Biochemist: The target is an anti-sigma factor from an Actinomycetota bacterium: MDSTVSFKIPAKREFVGLVRLAVGGLSQVTSFDVDTVEDLKLVMSEICTSMINSSPDEDTDMSFSFRLDKSELTIEIDSIEAVNELVSATSSEWSEATHDKYGLSIIMALMDKVELVSDGKGHSVLRLKKFF

The starting nanobody is: EVQLVESGGGLVQAGGSLRLSCAASGFTLDNYVSTWYRQAPGKEREWVAAIFPDGSALYADSVKGRFTISRDNSKNTVYLQMNSLKPEDTAVYYCNVVRVGPPRGENDYWGQGTQVTVSS

Here is the predicted structure of the unmutated complex.
Amino acid sequence: MDSTVSFKIPAKREFVGLVRLAVGGLSQVTSFDVDTVEDLKLVMSEICTSMINSSPDEDTDMSFSFRLDKSELTIEIDSIEAVNELVSATSSEWSEATHDKYGLSIIMALMDKVELVSDGKGHSVLRLKKFF
Amino acid sequence: EVQLVESGGGLVQAGGSLRLSCAASGFTLDNYVSTWYRQAPGKEREWVAAIFPDGSALYADSVKGRFTISRDNSKNTVYLQMNSLKPEDTAVYYCNVVRVGPPRGENDYWGQGTQVTVSS
């Protein structure tokens, strides 16, 4: 049975922890192992950072849509400005000492599928998938 | 072995055009996000244009309407068509590609850069 959870919260750093907890909670009904859940939390933290950094003012909200079905978790982000910010952050220099990845590079490394799709209203949605 | 080879840079007068190429070998570009970045002397590297596996493209505000990113899968090459060039476009242009999904590990690669100089 397919389930969808959506929420909208202020685009502020103090609310990133709430998103990480939501990922943890949603993952409890899946077969994801601990490492995969931590990867998903990291992905969502990076996305939240991009949405916060691309927000035009302090009253901007960030919205998330999570869909669970038999085979996968799908995450959708409806903010082209956040996607632009993720691309921008990817230009960060690779550190040999830490081998840290940033922006789109880390999301692409940890997710199974990443797509930029039209929602039929002239908006583009970033769609991420993680398979069970 | 993965290689990205950039070409097409050079000196051009303001208002002119150049076409940059980023040819990939050792893999196919169809499952990568391909992005052009640029870095002018004394400035931070900035993104210019990106093309996603499905062909959707994104552009920085500073180049919208002037630059076009495209991919030719038969040639395994990403292009940046740059029209109406301005002196502010002078920079080293870098090609970056990022693979989605497995295998986990190194999934992003950079070209060596190609110089674009736009004279007044």

Structural biologist: All structures and binding outcomes here are computed, with no measurements behind them.

Biochemist: Numbering sequentially along each chain, the first binder mutant has V to D at position 33 in CDR1 and V to N at position 98 in CDR3. Both valines touch target M108, with V33 also against L104 and V98 against S105. Would dropping it mean missing a better binder?

Structural biologist: No, drop it; predicted binding declines sharply. No reliable pose emerges. Polar side chains probably suit this greasy patch poorly, though either substitution could be responsible.

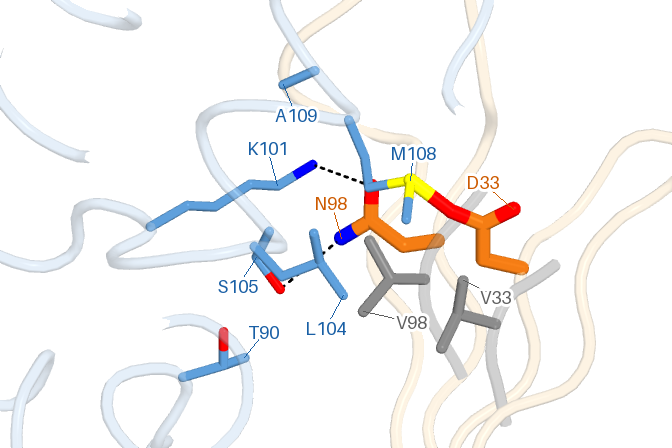
V to D at position 33 and V to N at position 98 near target L104 and M108, with old side chains gray, new ones orange and target residues blue. In every panel, a dashed line is a polar contact in that particular model; only those that persist from model to model count as bonds in the text.

Biochemist: Binder D108 in CDR3 forms a salt bridge with target K101. Does D to E at position 108, together with V to D at position 33, improve binding?

Structural biologist: No, it is predicted to bind far worse. Its placement is uncertain. Glutamate keeps the charge, so I suspect the aspartate beside target L104 and M108.

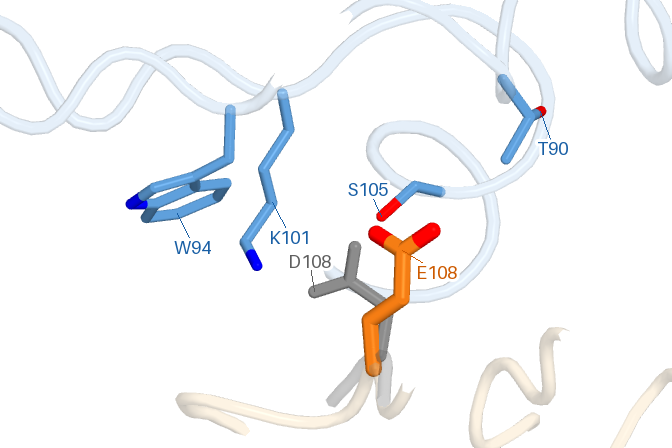
D to E at position 108, overlaid on the earlier pose near target K101 and S105.

Biochemist: Binder F52 in CDR2 rests against target L104 and L116. Does F to I at position 52, with D to T at position 108, impair binding?

Structural biologist: Yes, modelled binding is severely impaired. There is no dependable pose. Losing the ring, the salt-bridging charge or both could explain it.

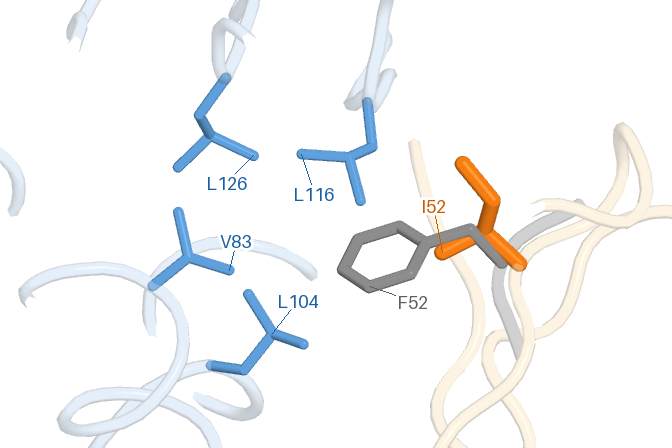
F to I at position 52, overlaid on the earlier pose near target L104 and L116.

Biochemist: Binder N107 in CDR3 hydrogen-bonds to target K101 and the S105 backbone, and touches A109. Is binding gained or reduced with N to T at position 107?

Structural biologist: Reduced, in the prediction. Threonine keeps the K101 bond but loses the other contacts, perhaps because it is shorter and branched. A new bond from binder D108 to target S105 apparently doesn't compensate.

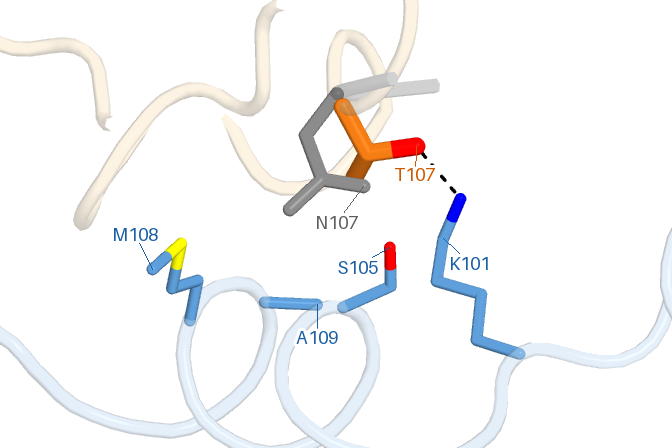
N to T at position 107, with target K101, S105 and A109.

Biochemist: Would N to E at position 107 plus D to T at position 108, changing both partners of target K101, disrupt binding?

Structural biologist: Yes, predicted binding is badly disrupted. The binder cannot be placed reliably. Shifting the negative charge along the loop may spoil the pairing with K101, but the two effects can't be separated.

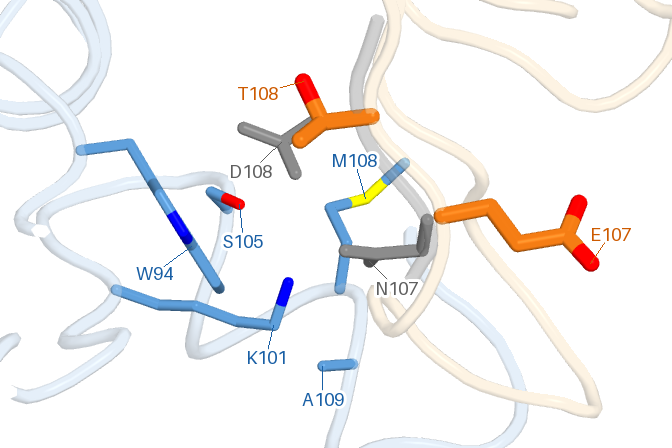
N to E at position 107 and D to T at position 108, overlaid on the earlier pose near target K101 and S105.

Biochemist: Binder V33 contacts target L104 and M108, while D54 in CDR2 only grazes target L116. If I skip V to W at position 33 with D to N at position 54, do I miss a better binder?

Structural biologist: Yes, keep it; it is predicted to bind better, and both substitutions enter the baseline. W33 retains the valine's contacts and reaches target V87 and T90. N54 lies against target E115 and hydrogen-bonds to the L116 backbone. Binder F52 gains target M108, while binder Y37 loses its bond to the target's V87 backbone. Broader packing, the new bond or removing a negative charge near E115 could each help.

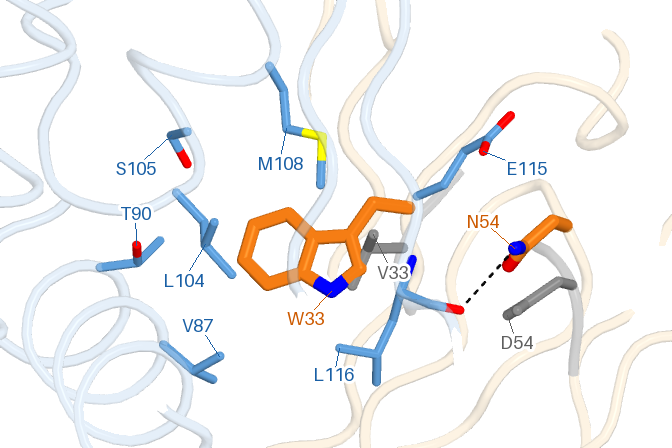
V to W at position 33 and D to N at position 54, with target V87, T90, E115 and L116.

Biochemist: Binder F52 now sits among target M108, V114, E115, L116 and L126. Does F to Y at position 52 make it bind better?

Structural biologist: No, computed binding is far worse. No trustworthy pose shows why, but this largely hydrophobic pocket may offer the added hydroxyl neither room nor a partner.

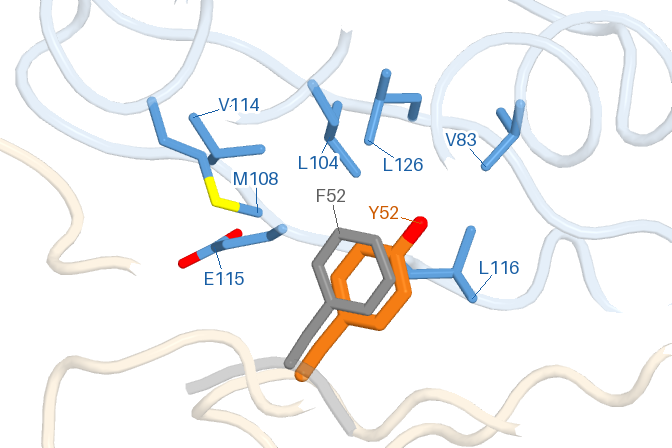
F to Y at position 52, with target M108, V114, L116 and L126.

Biochemist: Binder L58 in CDR2 leans on target I80 and L116. Does L to S at position 58 impair binding?

Structural biologist: Yes, greatly, by prediction. Serine hydrogen-bonds to target N84, and contacts appear elsewhere, but both of leucine's hydrophobic contacts go. Covering that nonpolar surface probably matters more.

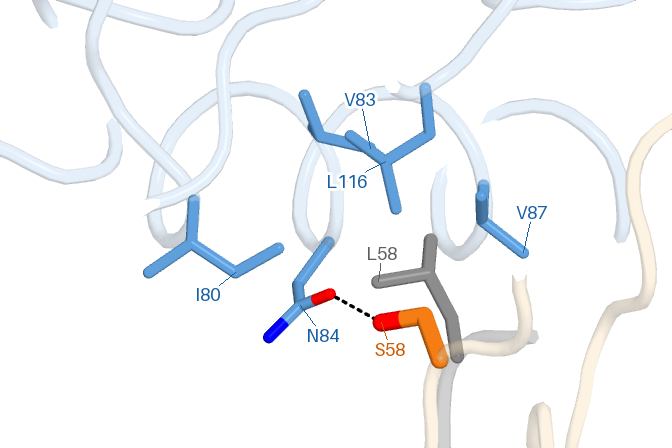
L to S at position 58, with target I80, N84 and L116.

Biochemist: At that same leucine, is binding gained or reduced with L to I at position 58?

Structural biologist: Neither; predicted binding is about unchanged, so leucine stays. Isoleucine only brushes target I80, L116 and their neighbours, while binder Y37 regains its backbone bond to target V87. Staying hydrophobic may be enough here.

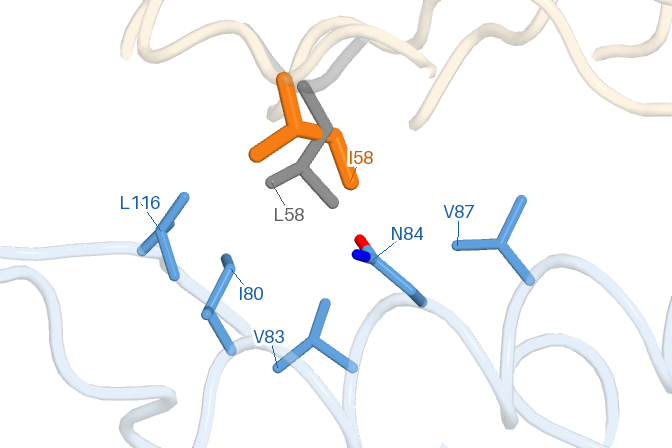
L to I at position 58, with target I80, V87 and L116.

Biochemist: Binder V100 in CDR3 nestles against target M108, K113 and V114. Would V to Y at position 100 disrupt binding?

Structural biologist: Yes, it is expected to weaken. Tyrosine keeps those contacts, adds target D112 and bonds to the V114 backbone, but binder F52 loses target M108. The bulky ring may disturb neighbouring packing.

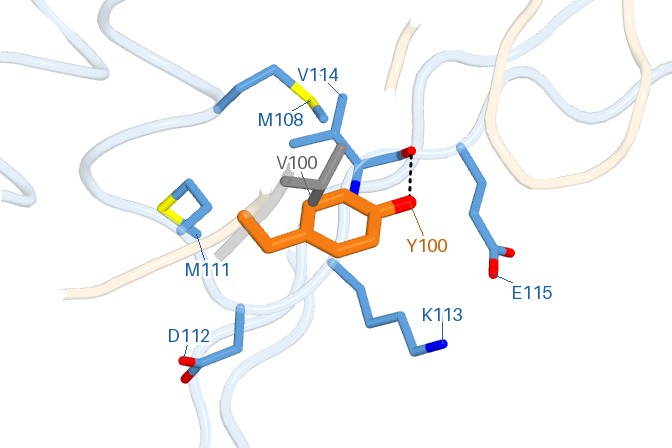
V to Y at position 100, with target M108, D112 and V114.

Biochemist: Binder G105 in CDR3 hardly reaches target K101. I'm tempted to drop G to W at position 105. Would I miss a better binder?

Structural biologist: No, predicted binding is about the same, and glycine stays. Tryptophan meets target H99, and binder R104 picks up target A109, but these contacts seem to add little.

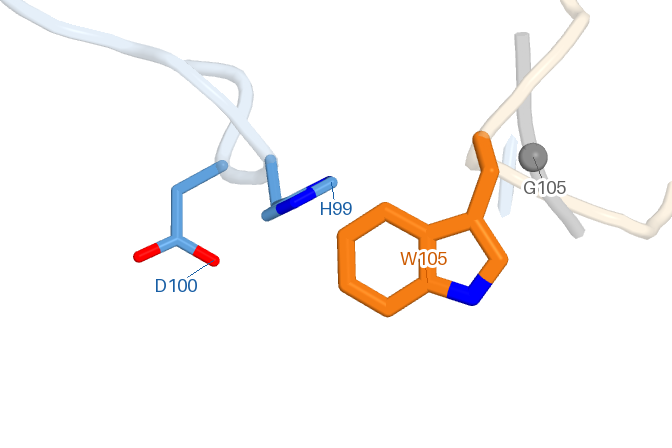
G to W at position 105, with target H99 and D100.

Biochemist: Binder P102 in CDR3 skims target M111 and D112. Does P to G at position 102 improve binding?

Structural biologist: Yes, computed binding goes up, and this becomes the baseline. The contacts don't explain it: glycine makes no steady contact, and binder R104 loses target L110. Possibly a freer loop helps neighbouring G101 pair with the target backbone.

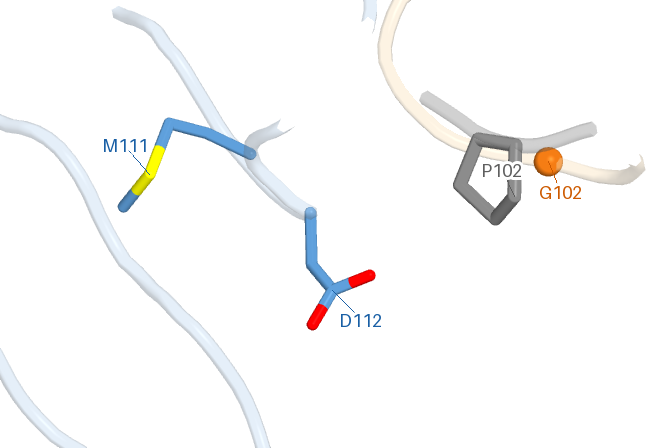
P to G at position 102, with target M111 and D112.

Biochemist: Binder W33 covers target V87, T90, L104 and M108. Does W to D at position 33 impair binding?

Structural biologist: Yes, predicted binding falls steeply. No convincing pose remains. Here aspartate is the only change, supporting the idea that this hydrophobic patch tolerates a negative charge poorly.

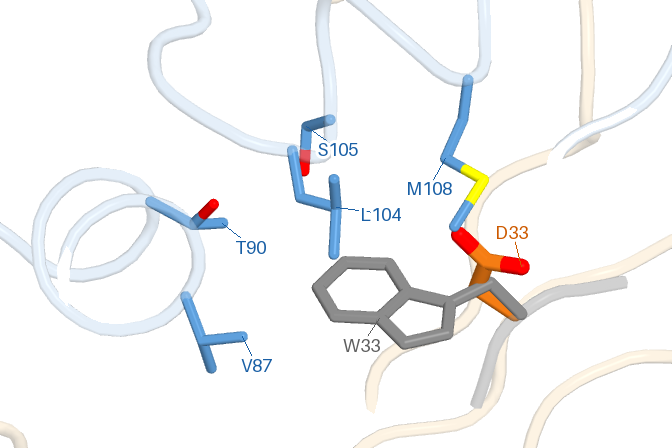
W to D at position 33, overlaid on the earlier pose near target L104 and M108.

Biochemist: For the same tryptophan, is binding gained or reduced with W to H at position 33?

Structural biologist: Neither; it is modelled as about equal, so tryptophan stays. Histidine keeps target L104 and M108 but gives up V87 and T90, suggesting that the first pair matters more.

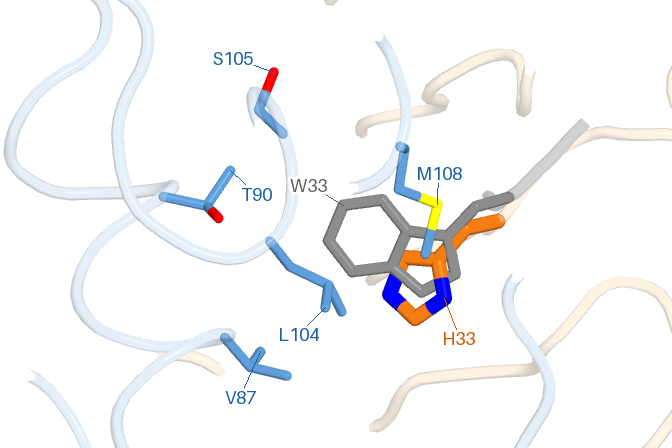
W to H at position 33, with target V87, T90, L104 and M108.

Biochemist: Binder A57 in CDR2 makes only glancing contact with target L116. Would A to T at position 57 disrupt binding?

Structural biologist: No, predicted binding looks undisturbed, and alanine stays. Threonine's contact is just as slight, so this side chain probably contributes little.

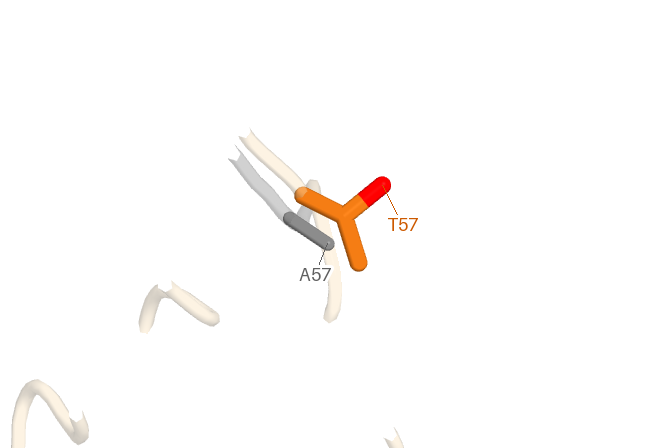
A to T at position 57, with no target residue close enough to draw.

Biochemist: Binder P53 in CDR2 grazes target V114, and binder D108 pairs with target K101. Would dropping P to M at position 53 with D to E at position 108 mean missing a better binder?

Structural biologist: No, drop it; predicted binding declines. Both contacts persist, though binder W47 loses a hydrogen bond to target S88. The cause is unclear, and neither substitution can be singled out.

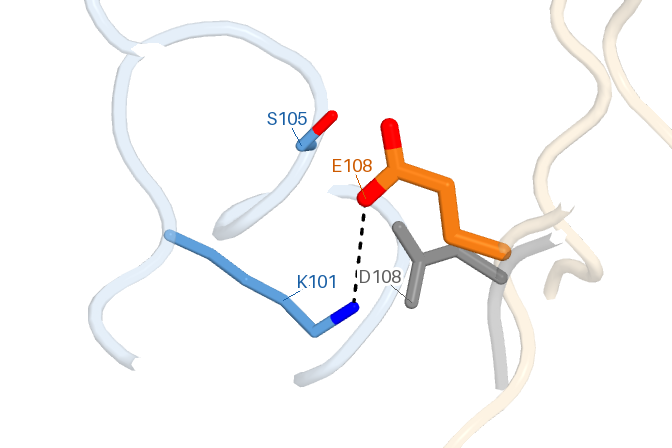
D to E at position 108, with target K101 and S105.

Biochemist: Which design comes out best overall?

Structural biologist: The one with V to W at position 33, D to N at position 54 and P to G at position 102. It is predicted to bind far better than the start, with moderate confidence in the interface. Its sequence is: EVQLVESGGGLVQAGGSLRLSCAASGFTLDNYWSTWYRQAPGKEREWVAAIFPNGSALYADSVKGRFTISRDNSKNTVYLQMNSLKPEDTAVYYCNVVRVGGPRGENDYWGQGTQVTVSS

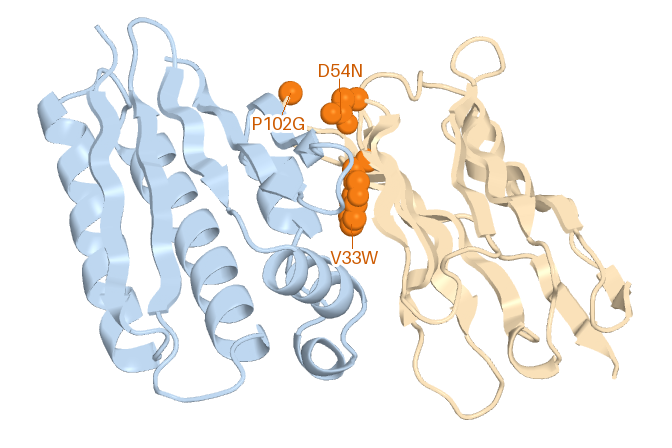
The final complex, with the target pale blue, the binder pale orange and side chains that differ from the start as orange spheres.

Biochemist: What does this target want from a binder?

Structural biologist: The predictions favor covering its hydrophobic surface around I80, L104, M108 and L116. On the binder, that means tryptophan or histidine at 33, phenylalanine at 52, leucine or isoleucine at 58, and compact valine at 100. Framework Y37 and W47 add packing, though neither is varied.

Polar contacts surround that core. Binder N54, S56 and G101 bond to the target backbone, while binder R104 and D108 form salt bridges with target D39 and K101, respectively. In CDR3, the predictions also favor glycine at 102 and asparagine at 107. They argue against aspartate at 33, serine at 58 and tyrosine at 52 or 100, even where a new hydrogen bond forms.